User: The target is a phage tail assembly chaperone protein from an uncultured Caudovirales phage.

Target sequence: MNKAEIKNSIITNIIVVDPNNIPDWCADWPEATELCDIGGSYVDGVFIPKPQPTPEPPPLEQQQAARALAYKNEADPIFFKAQRGEATQQEWLDKIEEIKLRYPYPEVIA

Starting nanobody, numbered sequentially along the chain: EVQLVESGGGLVEAGGSLRLSCVASGLTSDDYYMAWFRQVPGQEREFVSHIDWSDGSTYYADSVKGRFTISRDNAKNAMYLQMNELKPDDTAVYYCAAILWRRDGGLFVPTAAFWGQGTQVTVSS

Predicted complex (target, then binder):
């Protein structure tokens, strides 16, 4: 069984113990669940996972290629639908912004 | 300078056929697409048909599907609209349009639109 060490409502350690011989020094530690992760919180008997940091985006060239493909396959059809009166120009612009958010460019470091 | 010249309009009885042509000149790149629109006086201009330049797919307004056929001749920079089973409701001025575009970082960007002078189609009962 897994036990979670808690300090100031933060999970600081997770250990494996024999459920038939639990050491006294961790007896009061809550049993770890699937939501238990080091750096997460334990509040009122509930494990709260830490917020996932945004991963560093892939290289610029890769994101540019991904955007180009998504523009062609997803945004362009909406533009032509708008020309036919089957969609609005705002829907086209909204799709462009959604694609930019989906494939962010990495930060440029001087 | 870009110029679009429509031809083939006229007077025809209901159930008849007409073939419209649009010839473009002054286009210096392959980055454009052409479309047909029509307009009845006092109404907004209505989409009729276009060919998607990127893959050659054809699109039609619901009111003309199965009756109209769009085609193109790339060597002549010409677009055609074969109009069959014409109805009085098809009476309008028909316009050819060319929309120039470019890719900017993969994004489709329309840059200019050119319109012909229009050709009158009149369908009598």
């Amino acid at each position: 069984m897994n036990k979670a060490e808690i300090k100031n409502s933060i999970i600081t350690n997770i250990i494996v113990v024999d459920p038939n011989n639990i050491p006294d020094w961790c007896a009061d530690w809550p049993e770890a669940t699937e939501l238990c992760d080091i750096g997460g919180s334990y509040v009122d008997g509930v494990f709260i996972p830490k917020p996932q940091p945004t991963p560093e985006p892939p290289p610029l060239e890769q994101q540019q290629a991904a955007r180009a493909l998504a523009y062609k396959n997803e945004a362009d059809p909406i533009f032509f639908k708008a020309q036919r009166g089957e969609a609005t120009q705002q829907e086209w612009l909204d799709k462009i912004e959604e694609i930019k958010l989906r494939y962010p460019y990495p930060e440029v470091i001087a | 300078e870009v110029q679009l010249v429509e031809s083939g309009g006229g007077l025809v009885e209901a159930g008849g056929s007409l073939r419209l042509s649009c010839v473009a000149s002054g286009l210096t790149s392959d980055d454009y697409y052409m479309a047909w629109f029509r307009q009845v006086p006092g109404q907004e201009r209505e989409f009729v048909s276009h060919i998607d330049w990127s893959d050659g797919s054809t699109y039609y307004a619901d009111s003309v599907k199965g009756r109209f056929t769009i085609s193109r001749d790339n060597a002549k920079n010409a677009m055609y609209l074969q109009m069959n089973e014409l109805k009085p409701d098809d009476t309008a001025v028909y316009y050819c349009a060319a929309i120039l575009w470019r890719r900017d970082g993969g994004l489709f960007v329309p840059t200019a639109a050119f319109w012909g002078q229009g050709t009158q189609v009149t369908v009598s009962s």

Reply: All structures and outcomes here are computed, and none has been checked by experiment.

User: The first variant combines G105I and F108L in the binder's CDR3. Gly105 grazes the target's Ala68 and Tyr71, while Phe108 rests against its Asp76, Phe79 and Phe80. What happens?

Reply: Predicted affinity increases, and this becomes the working design. Ile105 reaches the target's Gln64, and Leu108 keeps the phenylalanine's partners. Elsewhere in the binder, Trp101 meets Phe80, and Tyr33 trades Phe79 for Gln83. Added nonpolar contact may help, but neither substitution can be credited separately.

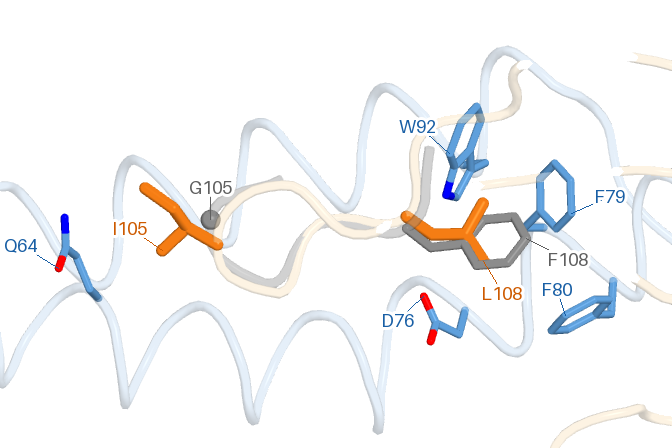
G105I and F108L near the target's Gln64, Asp76, Phe79 and Phe80, with old side chains gray, new ones orange and target residues blue. Throughout, dashed lines are the polar contacts of just the one model drawn; a bond that most other predictions lack is treated as absent in the text.

User: What about L107R? This CDR3 leucine lies against the target's Tyr71 and Ile96.

Reply: It underperforms badly in silico, with no reliable placement on the target. A charged group is probably costly between these largely nonpolar side chains.

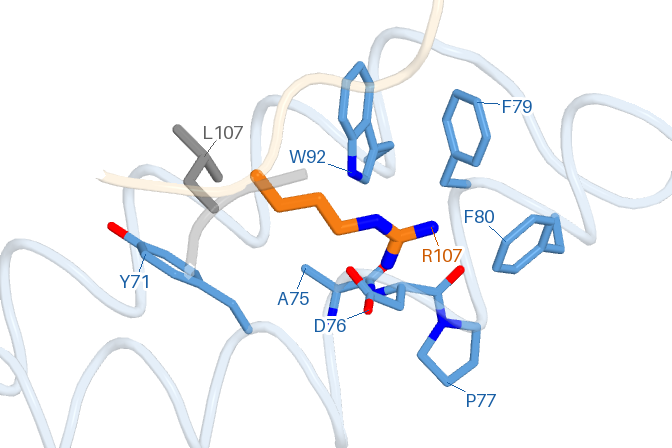
L107R laid onto the earlier design's pose, near the target's Tyr71, Asp76 and Phe79.

User: In CDR2, Asp52 has no consistent contact with the target. How does D52S fare?

Reply: Predicted affinity decreases. Serine makes no lasting contact either, so the contacts leave the loss unexplained.

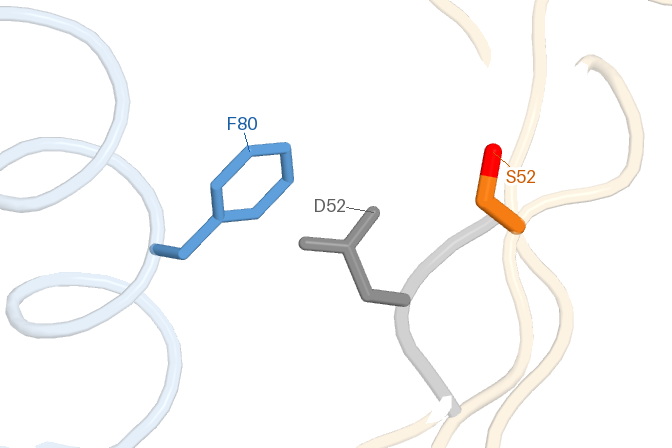
D52S beside the target's Phe80.

User: Arg103 in CDR3 forms a salt bridge with the target's Asp76. What does R103K do?

Reply: It is predicted to be very damaging, and the binding mode becomes uncertain. Positive charge alone seems insufficient; the size and flat end of arginine may matter to the fit.

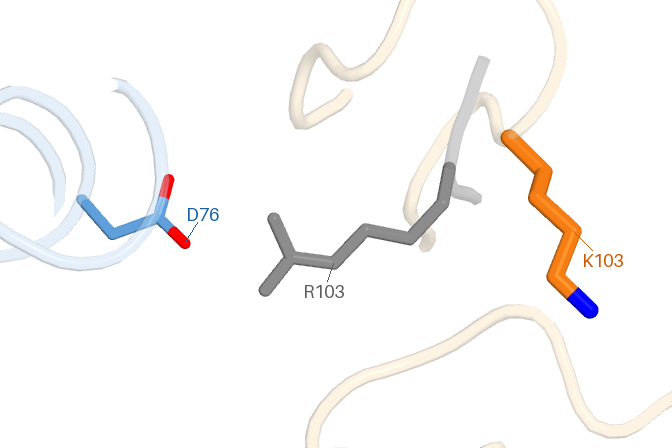
R103K beside the target's Asp76.

User: And Y33D, in CDR1, where the tyrosine touches the target's Phe80 and Gln83?

Reply: Predicted affinity falls sharply, and no dependable complex emerges. Aspartate likely gives up nonpolar coverage of Phe80 while putting a charge beside its ring.

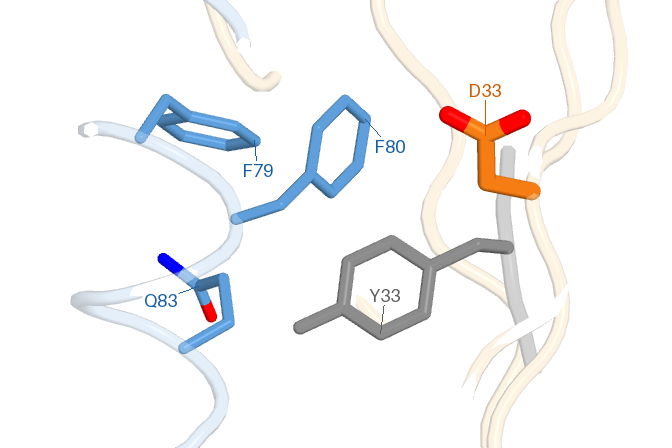
Y33D with the target's Phe79, Phe80 and Gln83.

User: Suppose Y33I is paired with Y59F. Tyr33 contacts the target's Phe80 and Gln83, and Tyr59 in CDR2 leans on its Arg84.

Reply: The pair underperforms by a wide margin in silico and cannot be placed with confidence. Both positions lose a hydroxyl and position 33 also loses its ring, but this variant cannot show which change matters.

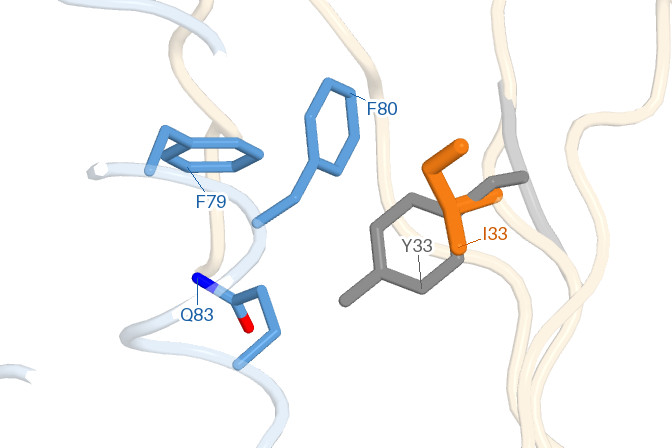
Y33I, from the variant laid onto the earlier design's pose, with the target's Phe79, Phe80 and Gln83.

User: How about D52I, replacing the aspartate that has no steady partner on the target?

Reply: It outperforms the working design in silico and is carried forward. Ile52 settles against the target's Phe80, while the binder's Leu108 loses contact with that ring. A hydrocarbon side chain plausibly covers the aromatic surface in a way that aspartate and serine cannot.

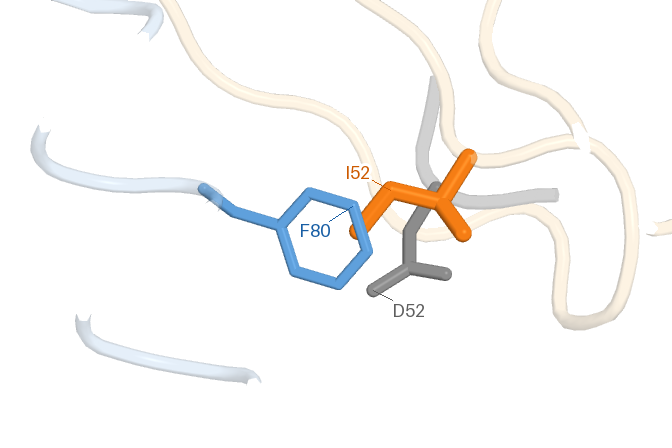
D52I beside the target's Phe80.

User: Leu108 now touches the target's Asp76 and Phe79. What comes of L108R?

Reply: A large drop in predicted affinity, with no trustworthy docking arrangement. Arginine could in principle pair with Asp76, but crowding a charge against Phe79 may cost more.

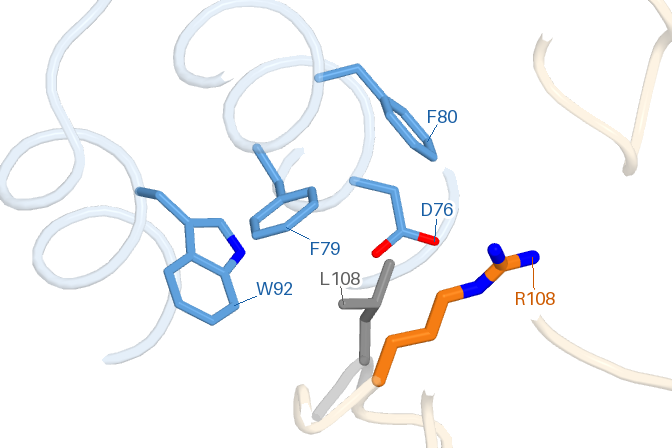
L108R among the target's Asp76, Phe79, Phe80 and Trp92.

User: Take Y59W with L108Y. Tyr59 sits against the target's Arg84, and Leu108 against its Asp76 and Phe79.

Reply: Together they are predicted to be severely damaging, leaving the complex unresolved. Both side chains grow, so crowding is possible at either site. Phenylalanine fitted at 108 in the starting design, so an aromatic ring there is unlikely to be the whole explanation.

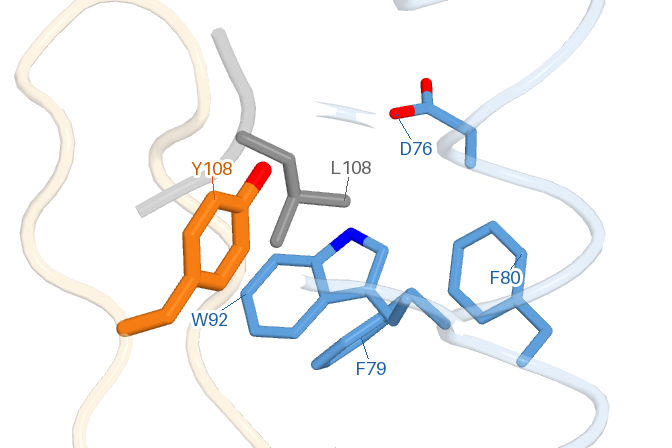
L108Y, from the variant laid onto the earlier design's pose, with the target's Asp76, Phe79, Phe80 and Trp92.

User: What of I52V with R103Y? Ile52 covers the target's Phe80, and Arg103 pairs with its Asp76.

Reply: The combination is predicted to be tolerated, with about the same result, and the working design stays. Val52 only brushes Phe80, and Tyr103 hardly reaches Asp76. The salt bridge therefore appears dispensable in this setting. Tyrosine may stand in for arginine's flat bulk, although the contacts do not explain the outcome and the substitutions could offset each other.

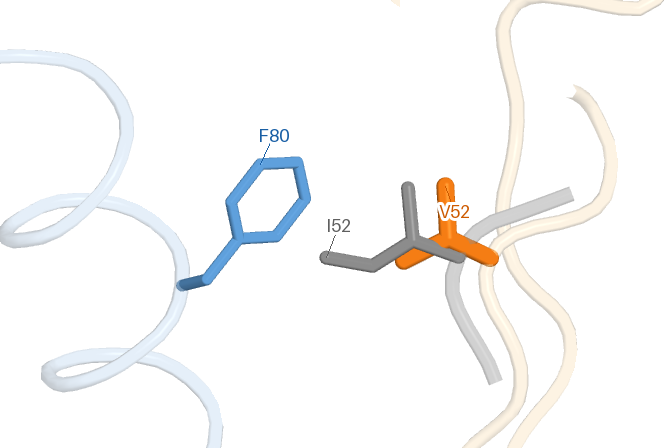
I52V beside the target's Phe80.

User: Next is Y33L with P110A. Tyr33 touches the target's Phe80 and Gln83, now also hydrogen-bonding to the latter, and Pro110 in CDR3 nestles against its Phe79 and Trp92.

Reply: Predicted affinity decreases steeply. Leu33 keeps both neighbors without the hydrogen bond, while Ala110 keeps Phe79 but loses Trp92. The binder's Ile99 gains Gln83 and its Leu108 regains Phe80, which does not compensate. Losing proline's rigidity and its contact with Trp92 is a plausible cause, though Leu33 may contribute.

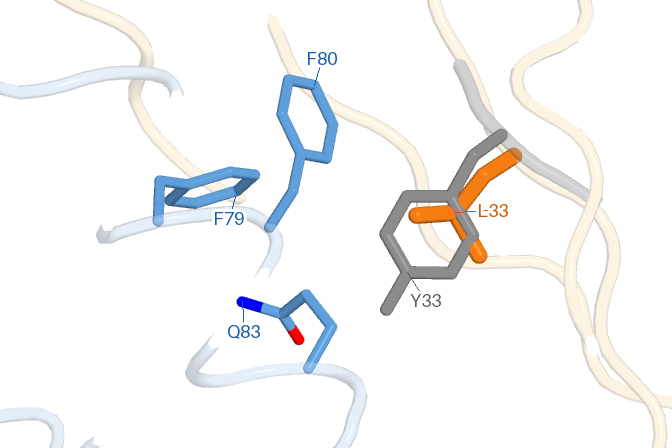
Y33L with the target's Phe79, Phe80 and Gln83.

User: How does Y59D do on its own, given that Tyr59 lies along the target's Arg84?

Reply: It underperforms in silico. Asp59 forms a salt bridge with Arg84, and the binder's Ile99 picks up Gln83, but hydrogen bonds from its Tyr33 to Gln83 and its His50 to Arg84 disappear. The new charge pair seemingly cannot repay the loss of those bonds and the tyrosine's broad face.

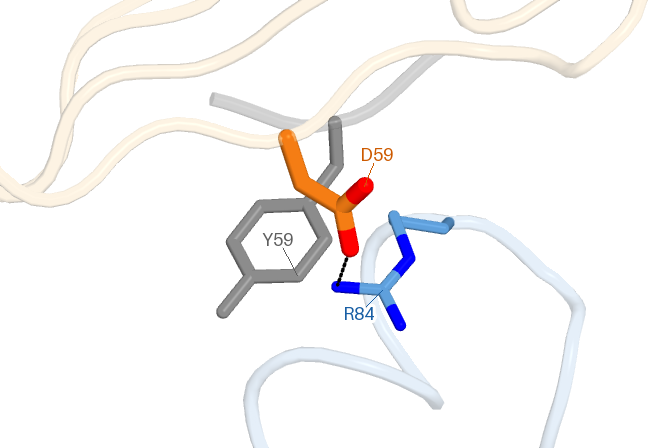
Y59D beside the target's Arg84.

User: And Y33I alone? It replaces the tyrosine that contacts the target's Phe80 and hydrogen-bonds to its Gln83.

Reply: This substitution is predicted to be advantageous and joins the working design. Ile33 touches both residues without the hydrogen bond, while the binder's Ile99 meets Gln83 and its Leu108 returns to Phe80. A compact branched side chain may let the surfaces fit more closely. The earlier loss with Y33I could reflect its partner Y59F, but that variant also lacked Ile52.

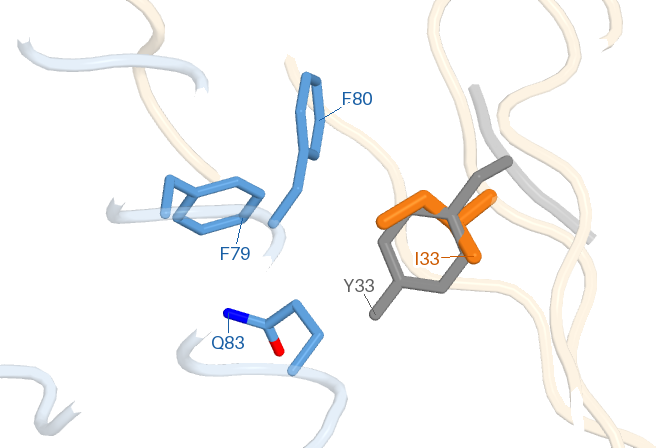
Y33I with the target's Phe79, Phe80 and Gln83.

User: Consider G106R with L108V in CDR3. Gly106 skims the target's Ala68 and Tyr71, and Leu108 contacts its Asp76, Phe79 and Phe80.

Reply: The variant falls far behind in silico, with no convincing bound position. There may be no room for a side chain at 106, or valine may be too short at 108; the two effects cannot be separated.

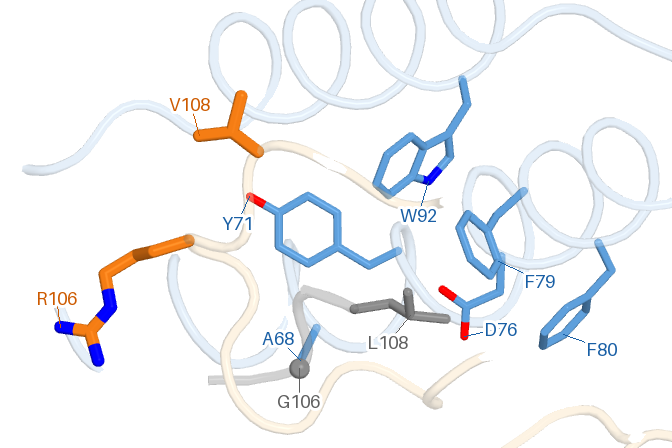
G106R and L108V laid onto the earlier design's pose, near the target's Ala68, Tyr71, Asp76, Phe79 and Phe80.

User: What happens with L107V, where leucine meets the target's Tyr71 and Ile96?

Reply: Predicted affinity drops greatly. Val107 keeps both partners and adds the target's Trp92, but the binder's Ile105 loses Gln64 and its Pro110 loses Trp92. The shorter side chain probably shifts the loop, suggesting that shape matters here as well as hydrophobicity.

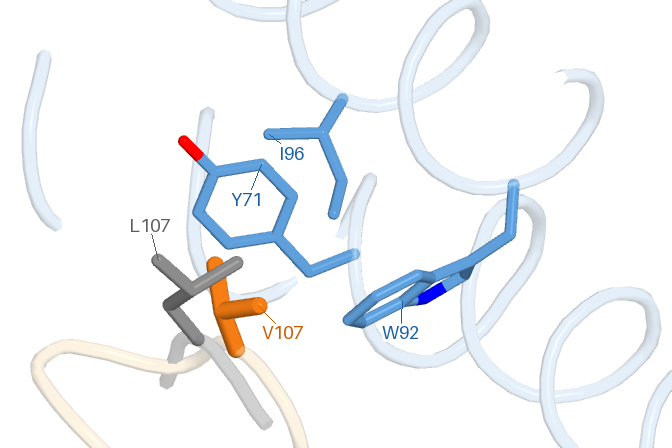
L107V among the target's Tyr71, Trp92 and Ile96.

User: How does R103I fare, replacing the arginine paired with the target's Asp76?

Reply: It is predicted to be highly damaging, and the nanobody's placement becomes unreliable. Isoleucine offers Asp76 no polar partner. Since lysine also fared poorly while the tyrosine variant held level, a long side chain with a flat, polar end may be what suits this site.

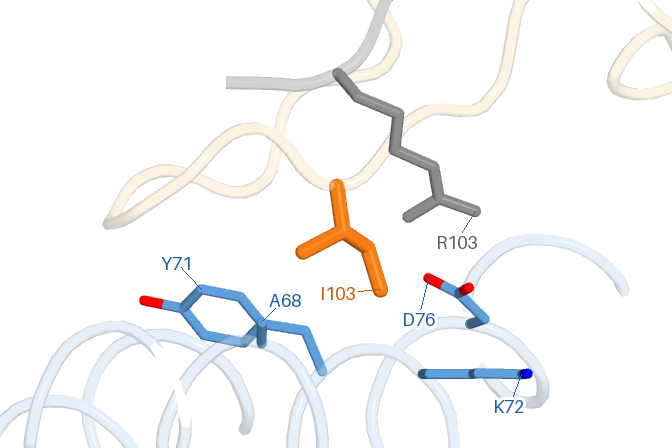
R103I near the target's Ala68, Tyr71, Lys72 and Asp76.

User: What about Y59F with G106S? Tyr59 rests on the target's Arg84, and Gly106 lightly touches its Ala68 and Tyr71.

Reply: The variant underperforms heavily in silico and yields no well-defined complex. Tyrosine's hydroxyl may matter, or the loop may need glycine's small size and backbone freedom. Each position has featured in other large losses, but neither substitution appears alone.

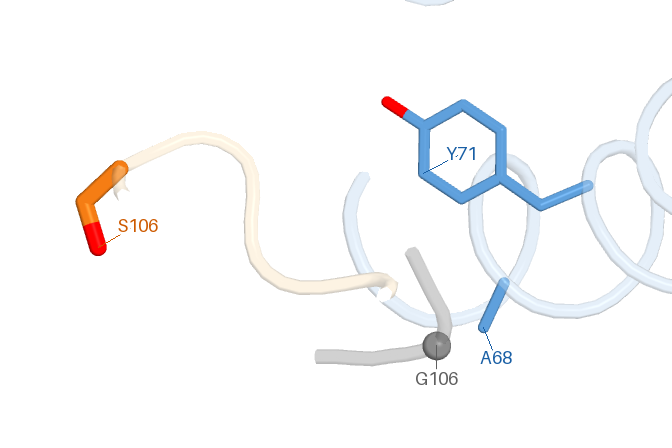
G106S, from the variant laid onto the earlier design's pose, near the target's Ala68 and Tyr71.

User: Which design comes out best overall?

Reply: The one carrying Y33I, D52I, G105I and F108L. It far outperforms the starting nanobody in silico, and its interface is predicted with confidence.

Final sequence: EVQLVESGGGLVEAGGSLRLSCVASGLTSDDYIMAWFRQVPGQEREFVSHIIWSDGSTYYADSVKGRFTISRDNAKNAMYLQMNELKPDDTAVYYCAAILWRRDIGLLVPTAAFWGQGTQVTVSS

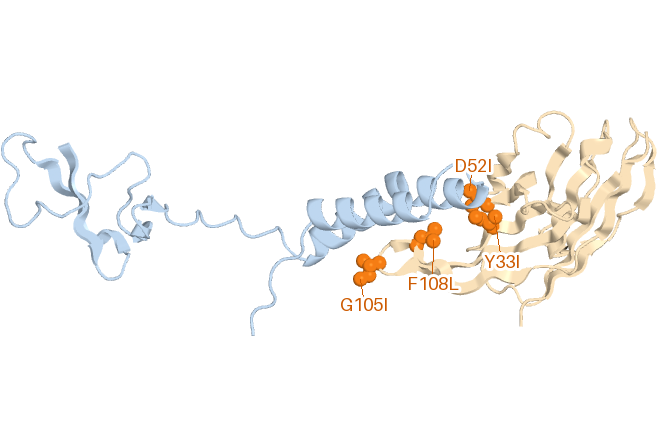
The whole final complex, with the target pale blue, the binder pale orange and side chains that differ from the start as orange spheres.

User: What does this target want from a binder?

Reply: The predictions favor closely fitted nonpolar side chains over a helical surface centered on the target's Phe79 and Phe80. The binder's Ile33, Ile52, Trp101 and Leu108 surround Phe80, and its Pro110 spans Phe79 and Trp92. Leucine is preferred at 107, against the target's Tyr71 and Ile96. The binder's Ile105 and Ile99 extend the contact to Gln64 and Gln83, although the gain with Ile105 is shared with Leu108.

At the charged sites, the predictions favor Arg103 opposite the target's Asp76, with tyrosine a possible alternative. The target's Arg84 is best served by keeping the binder's Tyr59, alongside its framework Phe47 and hydrogen-bonding His50.

They disfavor aspartate at binder positions 33 and 59, serine at 52, lysine or isoleucine at 103, arginine at 107 or 108, and valine at 107. Gly106 and Pro110 look worth keeping, though that evidence comes only from paired substitutions. Throughout, predicted affinity seems to depend more on fit than on simply matching charges.